Minibinder variants against an immunoglobulin V-set domain-containing protein

The target was an immunoglobulin V-set domain-containing protein from Percomorphaceae.

Target sequence: MSLLLHTSRYFYFVILHCIYWSVVSLLNVTQSSYQAEENHNITLEWSFTTKPHTPSDSLYILCEMFTDDLKASKVLYHLHEGVESPESQDEQFSGRVQCDKDVLREGRIRLHVSRLRTEDSGLYLCEVNTDYGANFGKCRLSVSGE

Starting binder: DDDDDEEEKDELIVAYAFFKRKEARMRNYYKKYGVSELKPKLDRAKILLKEFERAYRAGDTDRARAILAQLAIALA

In silico complex, binder last:
Amino acid sequence: MSLLLHTSRYFYFVILHCIYWSVVSLLNVTQSSYQAEENHNITLEWSFTTKPHTPSDSLYILCEMFTDDLKASKVLYHLHEGVESPESQDEQFSGRVQCDKDVLREGRIRLHVSRLRTEDSGLYLCEVNTDYGANFGKCRLSVSGE
Amino acid sequence: DDDDDEEEKDELIVAYAFFKRKEARMRNYYKKYGVSELKPKLDRAKILLKEFERAYRAGDTDRARAILAQLAIALA
Repeated sequence: MSLLLHTSRYFYFVILHCIYWSVVSLLNVTQSSYQAEENHNITLEWSFTTKPHTPSDSLYILCEMFTDDLKASKVLYHLHEGVESPESQDEQFSGRVQCDKDVLREGRIRLHVSRLRTEDSGLYLCEVNTDYGANFGKCRLSVSGE
Repeated sequence: DDDDDEEEKDELIVAYAFFKRKEARMRNYYKKYGVSELKPKLDRAKILLKEFERAYRAGDTDRARAILAQLAIALA
């Protein structure tokens, strides 16, 4: 009984470990790191795979910032069927985010964030959906105080 | 060592965000079409997401990883 229970618990944790690493490998994308000072501006950029002639009105983008304690996730930028959804944006970013639409057809998400605050520090995760599939990009932004 | 810990935490956040978004999409589908098979999955996933947040905040990365694997099963 005791040996059998111990062996079953061991295999259970081994299986969970394998599942976890399978998930991580599916989400393993290059992470850029950005360092900036408070009150400065920065440009965050992610690349995604696209096909020639992808219409902009088929794009879905959701970029969120996660705080290190996971008490909040805050929408930085939201594009639904090619149309910006500013009502989804967290008030923290209101009026401070501009997307460069010209590079979207080249497979790049370029977001200009102005008047940086230390609260903007965190892990940023962008999801891009096209007719050809979903892509993910991530970066870490560290904003230091003056 | 501190860099390894920070990279490991970022991997946990990315996986958490992936499952949180997957749960939200599945919940919207359930609300729209009422597929009864989804209810138990969504109920379990909701619990697991909260348990992940607790484990992550407590620095229990082993438990956090185990919860992510259980989320993968629940939302499969």

Every structure and binding outcome here was predicted by computation rather than measured.

1. Ala15→Met + Arg21→Glu was predicted to bind worse than the starting binder, which remained the parent. On the binder's first helix, Ala15 had only grazed target Leu27, while Arg21 had formed salt bridges with target Glu64 and Glu127. The variant could not be placed reliably on the target. Repulsion between the new glutamate and those acids was a plausible cause, although neither mutation was tested alone.

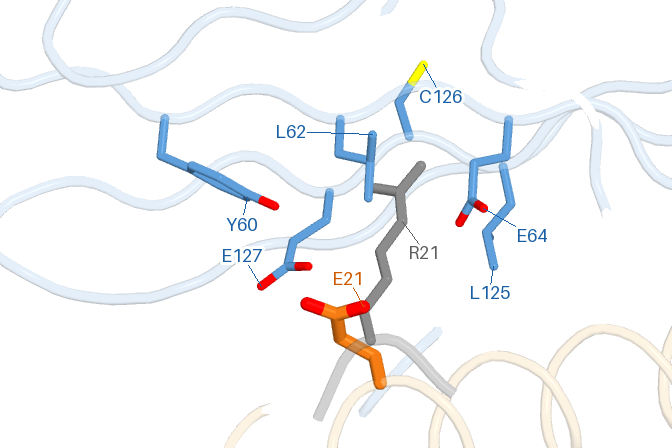
Arg21→Glu is shown near target Glu64, Leu125 and Glu127, with the old side chain gray, the new one orange and target residues blue. In every panel, a dashed line is a polar contact in that particular model; the discussion ignores those that don't recur across predictions.

2. Ile73→Arg left predicted binding about the same and was not kept. The isoleucine, on the binder's third helix, had brushed target Leu16, and the arginine found no lasting partner. The binder shifted on the target, but this position apparently had little to lose.

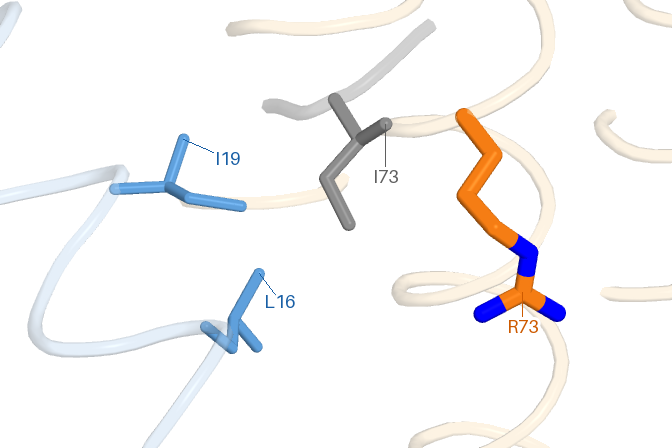
Ile73→Arg is shown with target Leu16 and Ile19.

3. Glu11→Asp + Arg57→Lys was predicted to bind much like the parent, which was retained. Binder Asp11, on the first helix, gained a salt bridge to target Lys138, while Lys57, on the second, lost the arginine's hydrogen bonds to the backbone of target Asp69 and Leu70. Gain and loss may have cancelled.

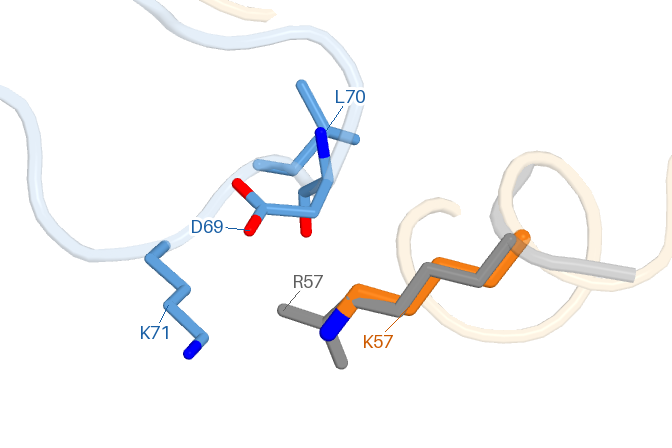
Arg57→Lys is shown beside target Asp69, Leu70 and Lys71.

4. Phe18→Tyr made no clear difference to predicted binding and was set aside. Either ring, projecting from the first helix, rested against target Leu27 and Phe136, and tyrosine also reached target Leu26. This hydrophobic patch seemed to tolerate the added hydroxyl without rewarding it.

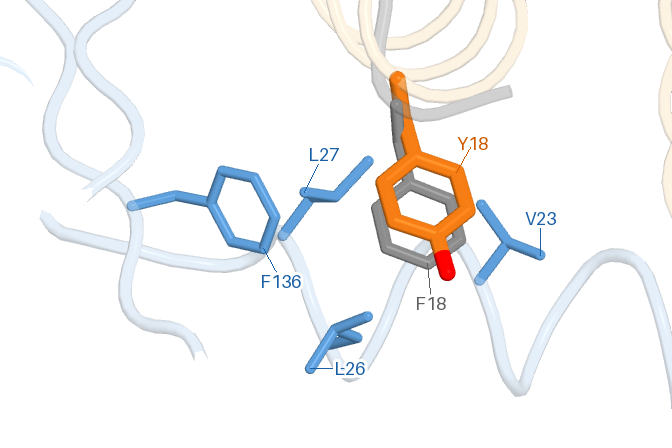
Phe18→Tyr is shown among target Val23, Leu26, Leu27 and Phe136.

5. With Arg65→Lys, predicted binding was essentially unchanged, and the parent stood. Both side chains lay against target Tyr20 from the third helix, suggesting that either long, positively charged residue could cover that ring.

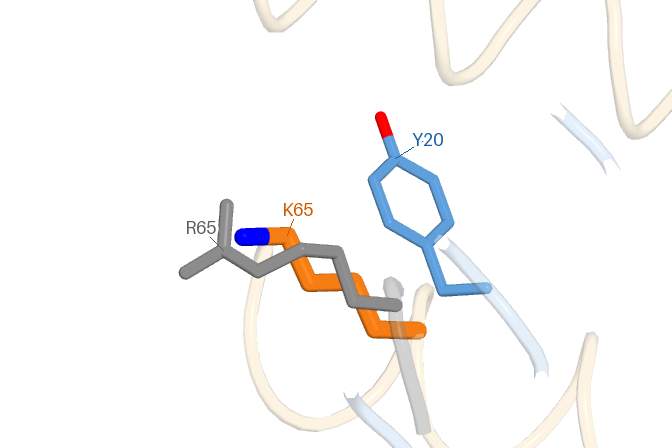
Arg65→Lys is shown with target Tyr20.

6. Arg21→Phe was predicted to bind better and became the parent. The mutation gave up the salt bridges to target Glu64 and Glu127 and a hydrogen bond to the backbone of target Leu125. In exchange, the ring settled across the target's strands, against Leu62, Glu64, Phe66, Leu125, Cys126, Glu127 and Phe136. Despite its acids, this site was substantially hydrophobic. Covering it with a ring probably outweighed the salt bridges, whose charged partners must shed water to pair.

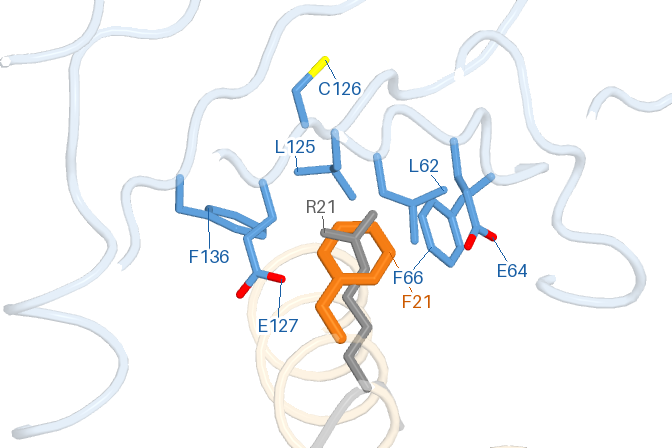
Arg21→Phe is shown among target Leu62, Glu64, Phe66, Leu125, Glu127 and Phe136.

7. The variant Leu68→Phe + Gln70→Phe was predicted to bind worse and was dropped. On the binder's third helix, Leu68 had rested on target Tyr20 and Gln70 on target Leu16, but neither phenylalanine held a stable contact. First-helix contacts also rearranged, with binder Phe18 leaving target Leu27. The rings may have been too bulky to seat against the target's helical residues, though their separate effects were unknown.

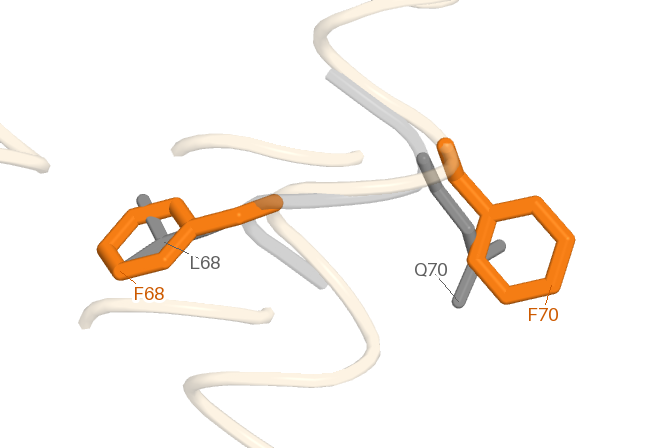
Leu68→Phe + Gln70→Phe is shown with the old binder overlaid on the new pose and no target residue near enough to draw.

8. Val14→Tyr + Phe21→Lys was predicted to bind far worse, so the parent stayed. Binder Lys21 formed a salt bridge with target Glu64 but retained little of the ring's broad packing. On the same helix, Tyr14 reached target Leu123 and the backbone of target Cys139, while giving up valine's contacts with target Leu27 and Phe136. Poorer hydrophobic coverage was a likely cause, but the loss could not be assigned to either mutation alone.

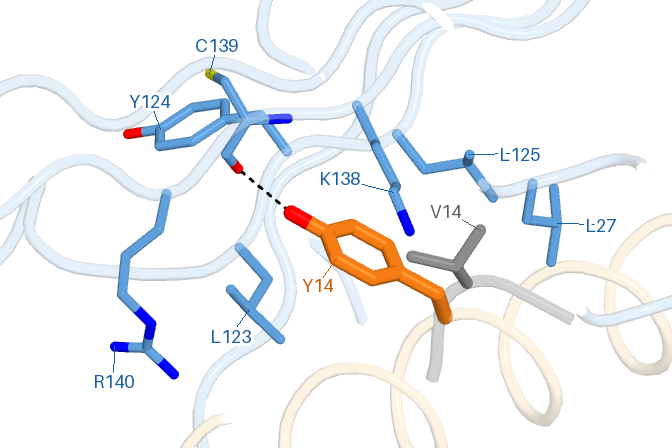
Val14→Tyr is shown with target Leu27, Leu123, Leu125, Lys138 and Cys139.

9. Ala69→Glu was predicted to bind about as well as the parent and was not adopted. The third-helix alanine had sat against target Leu16 and Ile19, whereas glutamate made no persistent contact. Binder Val14 and Phe18 also changed partners. The neutral result suggested that this small hydrophobic contact was dispensable.

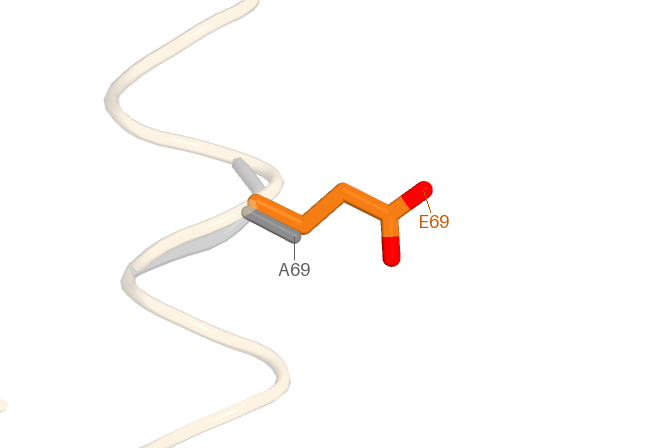
Ala69→Glu is shown with the old binder superimposed on the new pose and no target residue within drawing range.

10. Predicted binding was worse with Arg25→Met, which was discarded. The arginine, one helical turn beyond binder Phe21, had formed a salt bridge with target Glu127, whereas methionine lay against target Asn129. Losing the charge pair probably mattered, perhaps more so because position 21 no longer offered that acid a positive partner.

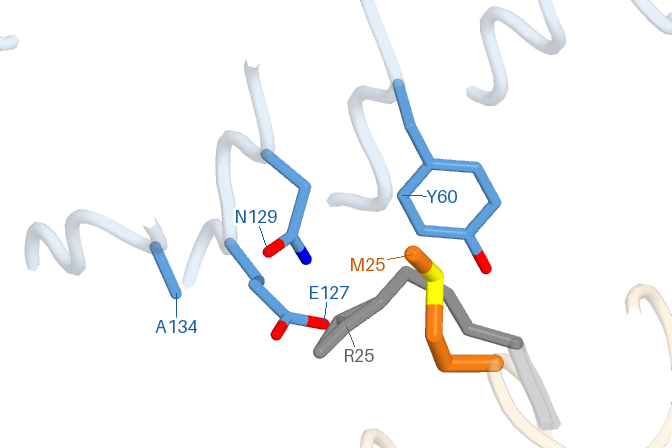
Arg25→Met is shown near target Tyr60, Glu127 and Asn129.

11. Ala17→Gly gave a variant that was predicted to bind better and was carried forward. The first-helix alanine had packed against target Phe66 and Leu125, which glycine only skimmed, and binder Val14 lost its contact with target Leu125. These contacts did not explain the gain, particularly as glycine usually destabilizes a helix.

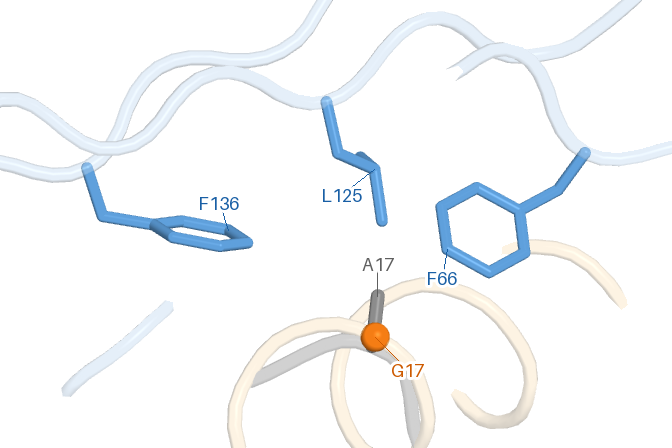
Ala17→Gly is shown with target Phe66, Leu125 and Phe136.

12. Phe21→Arg + Ala69→Gln came out roughly level with the parent in predicted binding and was not kept. Binder Arg21 recovered its salt bridges to target Glu64 and Glu127 and hydrogen-bonded to the target backbone, but lost the ring's contacts with target Phe66 and Phe136. Binder Gln69 lost alanine's hold on target Leu16 and Ile19. The contacts left it unclear why undoing an earlier improvement cost nothing evident in this combination.

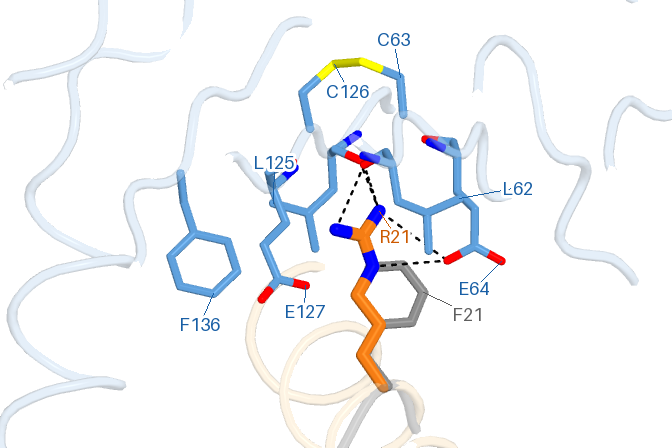
Phe21→Arg is shown near target Leu62, Glu64, Leu125 and Glu127, with the old binder overlaid on the new pose.

13. Asp10→Glu + Arg57→Gln was predicted to bind better, and both mutations passed into the parent. On the binder's first helix, Glu10 kept the salt bridge to target Arg140 and the packing against target Leu123. It also gained a hydrogen bond to target Gln31 and no longer sat near the like charge of target Asp68. Binder Gln57 preserved the hydrogen bond to the backbone of target Leu70. The longer acid's reach offered a reasonable explanation, but neither mutation was isolated.

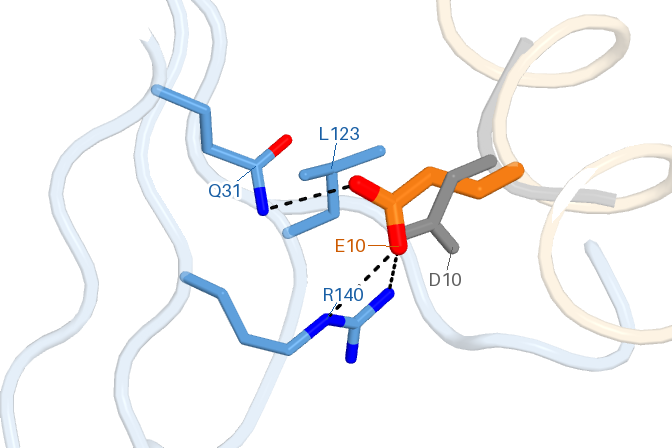
Asp10→Glu is shown with target Gln31, Leu123 and Arg140.

14. Tyr56→Phe had no appreciable effect on predicted binding, and tyrosine was retained. The second-helix ring still lay against target Asp69 and Leu70, but without the hydroxyl it lost its hydrogen bond to the backbone of target Asp68. That bond apparently added little at this loop.

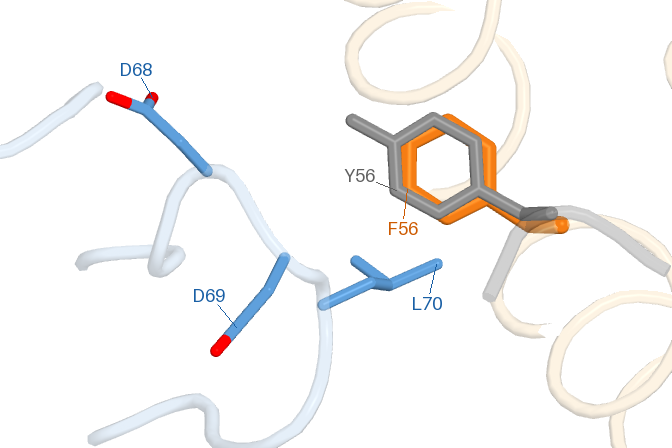
Tyr56→Phe is shown beside target Asp68, Asp69 and Leu70.

15. Phe21→Arg, this time alone, was predicted to bind worse and was rejected. Arginine again paired with target Glu64 and Glu127 while losing contact with target Phe66 and Phe136. This supported the inference that aromatic packing suited the site better than charge pairing. The neutral result in variant 12 may have reflected its accompanying mutation or its different parent.

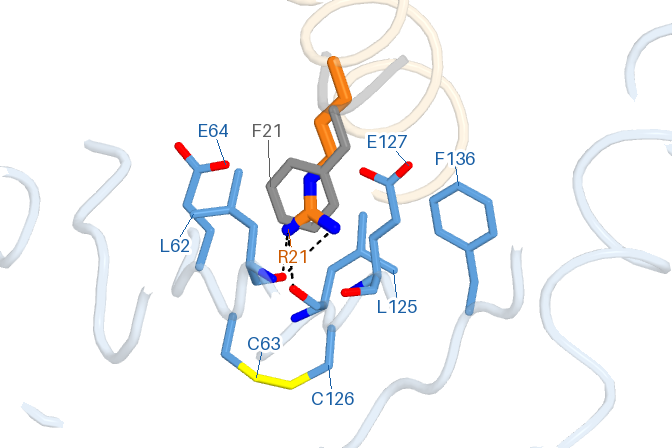
Phe21→Arg is shown among target Leu62, Glu64, Leu125, Glu127 and Phe136.

16. Arg65→Lys, repeated on the current parent, was again predicted to bind about the same and was left out. Lysine took over arginine's contact with target Tyr20, so the two appeared interchangeable in both backgrounds.

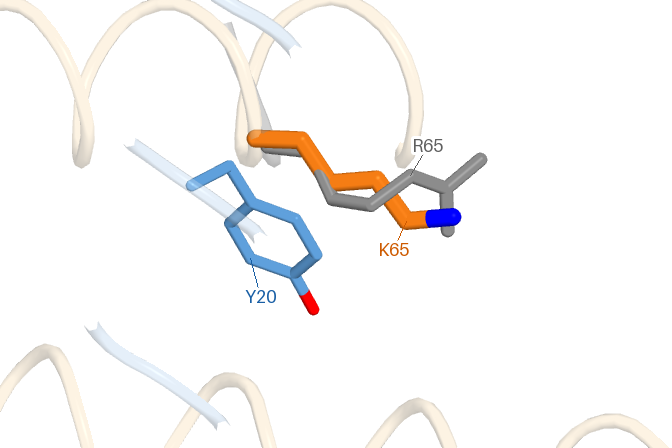
Arg65→Lys is shown next to target Tyr20.

17. Predicted binding held steady with Gln70→Glu, and the parent was unchanged. The third-helix glutamine had lightly touched target Tyr12 and Leu16, and glutamate sat more firmly against the leucine. Its new charge formed no salt bridge with the target, which may explain the lack of benefit.

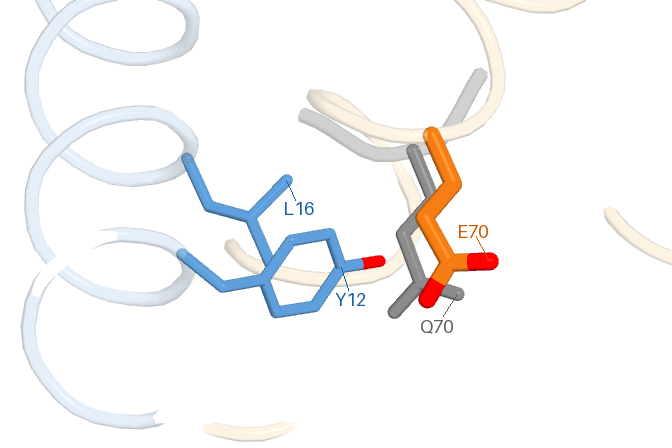
Gln70→Glu is shown with target Tyr12 and Leu16.

18. Phe21→Ser was predicted to bind worse and was not taken forward. Serine made a hydrogen bond to target Glu127, but the ring's packing vanished, the binder shifted and its Val14 lost touch with target Phe136. A small polar side chain probably left too much of the hydrophobic site uncovered.

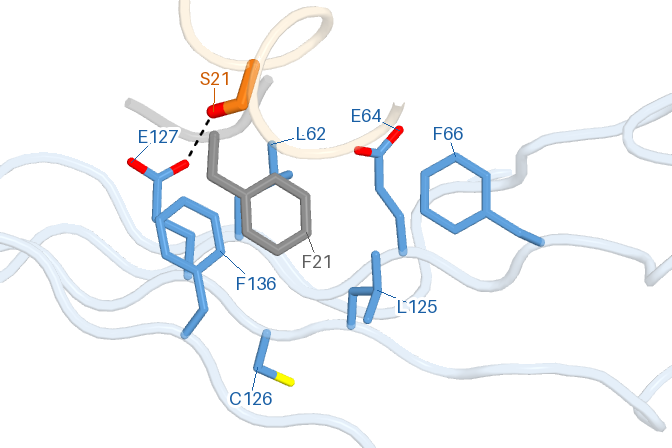
Phe21→Ser is shown among target Leu62, Phe66, Leu125, Glu127 and Phe136.

The best design overall was variant 13, which carried Asp10→Glu + Ala17→Gly + Arg21→Phe + Arg57→Gln. It was predicted to bind far better than the starting binder, and its interface was modelled with confidence.

Final binder: DDDDDEEEKEELIVAYGFFKFKEARMRNYYKKYGVSELKPKLDRAKILLKEFERAYQAGDTDRARAILAQLAIALA

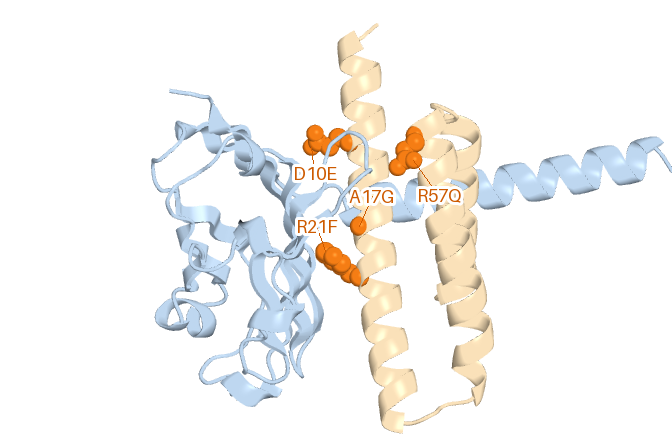
The final complex is shown with the target pale blue, the binder pale orange and the side chains that differ from the start as orange spheres.

The predictions favored an interface carried mainly by the binder's first helix, with phenylalanine at position 21 covering target Leu62, Phe66, Leu125 and Phe136. They favored complementary charges on either side: Arg25 for target Glu127, and Glu10, tested only together with Gln57, for target Arg140 and Gln31. Glycine was preferred to alanine at binder position 17, for unclear reasons. Binder Ile13, Val14, Tyr16 and Phe18 supplied the surrounding hydrophobic packing, with tyrosine equally acceptable at 18.

On the binder's second helix, either aromatic ring at 56 suited the target's Leu70 loop, whose backbone took a hydrogen bond from binder Gln57. The third helix tolerated single mutations at 65, 69, 70 and 73 without predicted gain. The changes to avoid, by these predictions, were a charged or small polar residue at 21, loss of the salt bridge from 25, paired phenylalanines at 68 and 70, and above all the combination of Tyr14 with Lys21.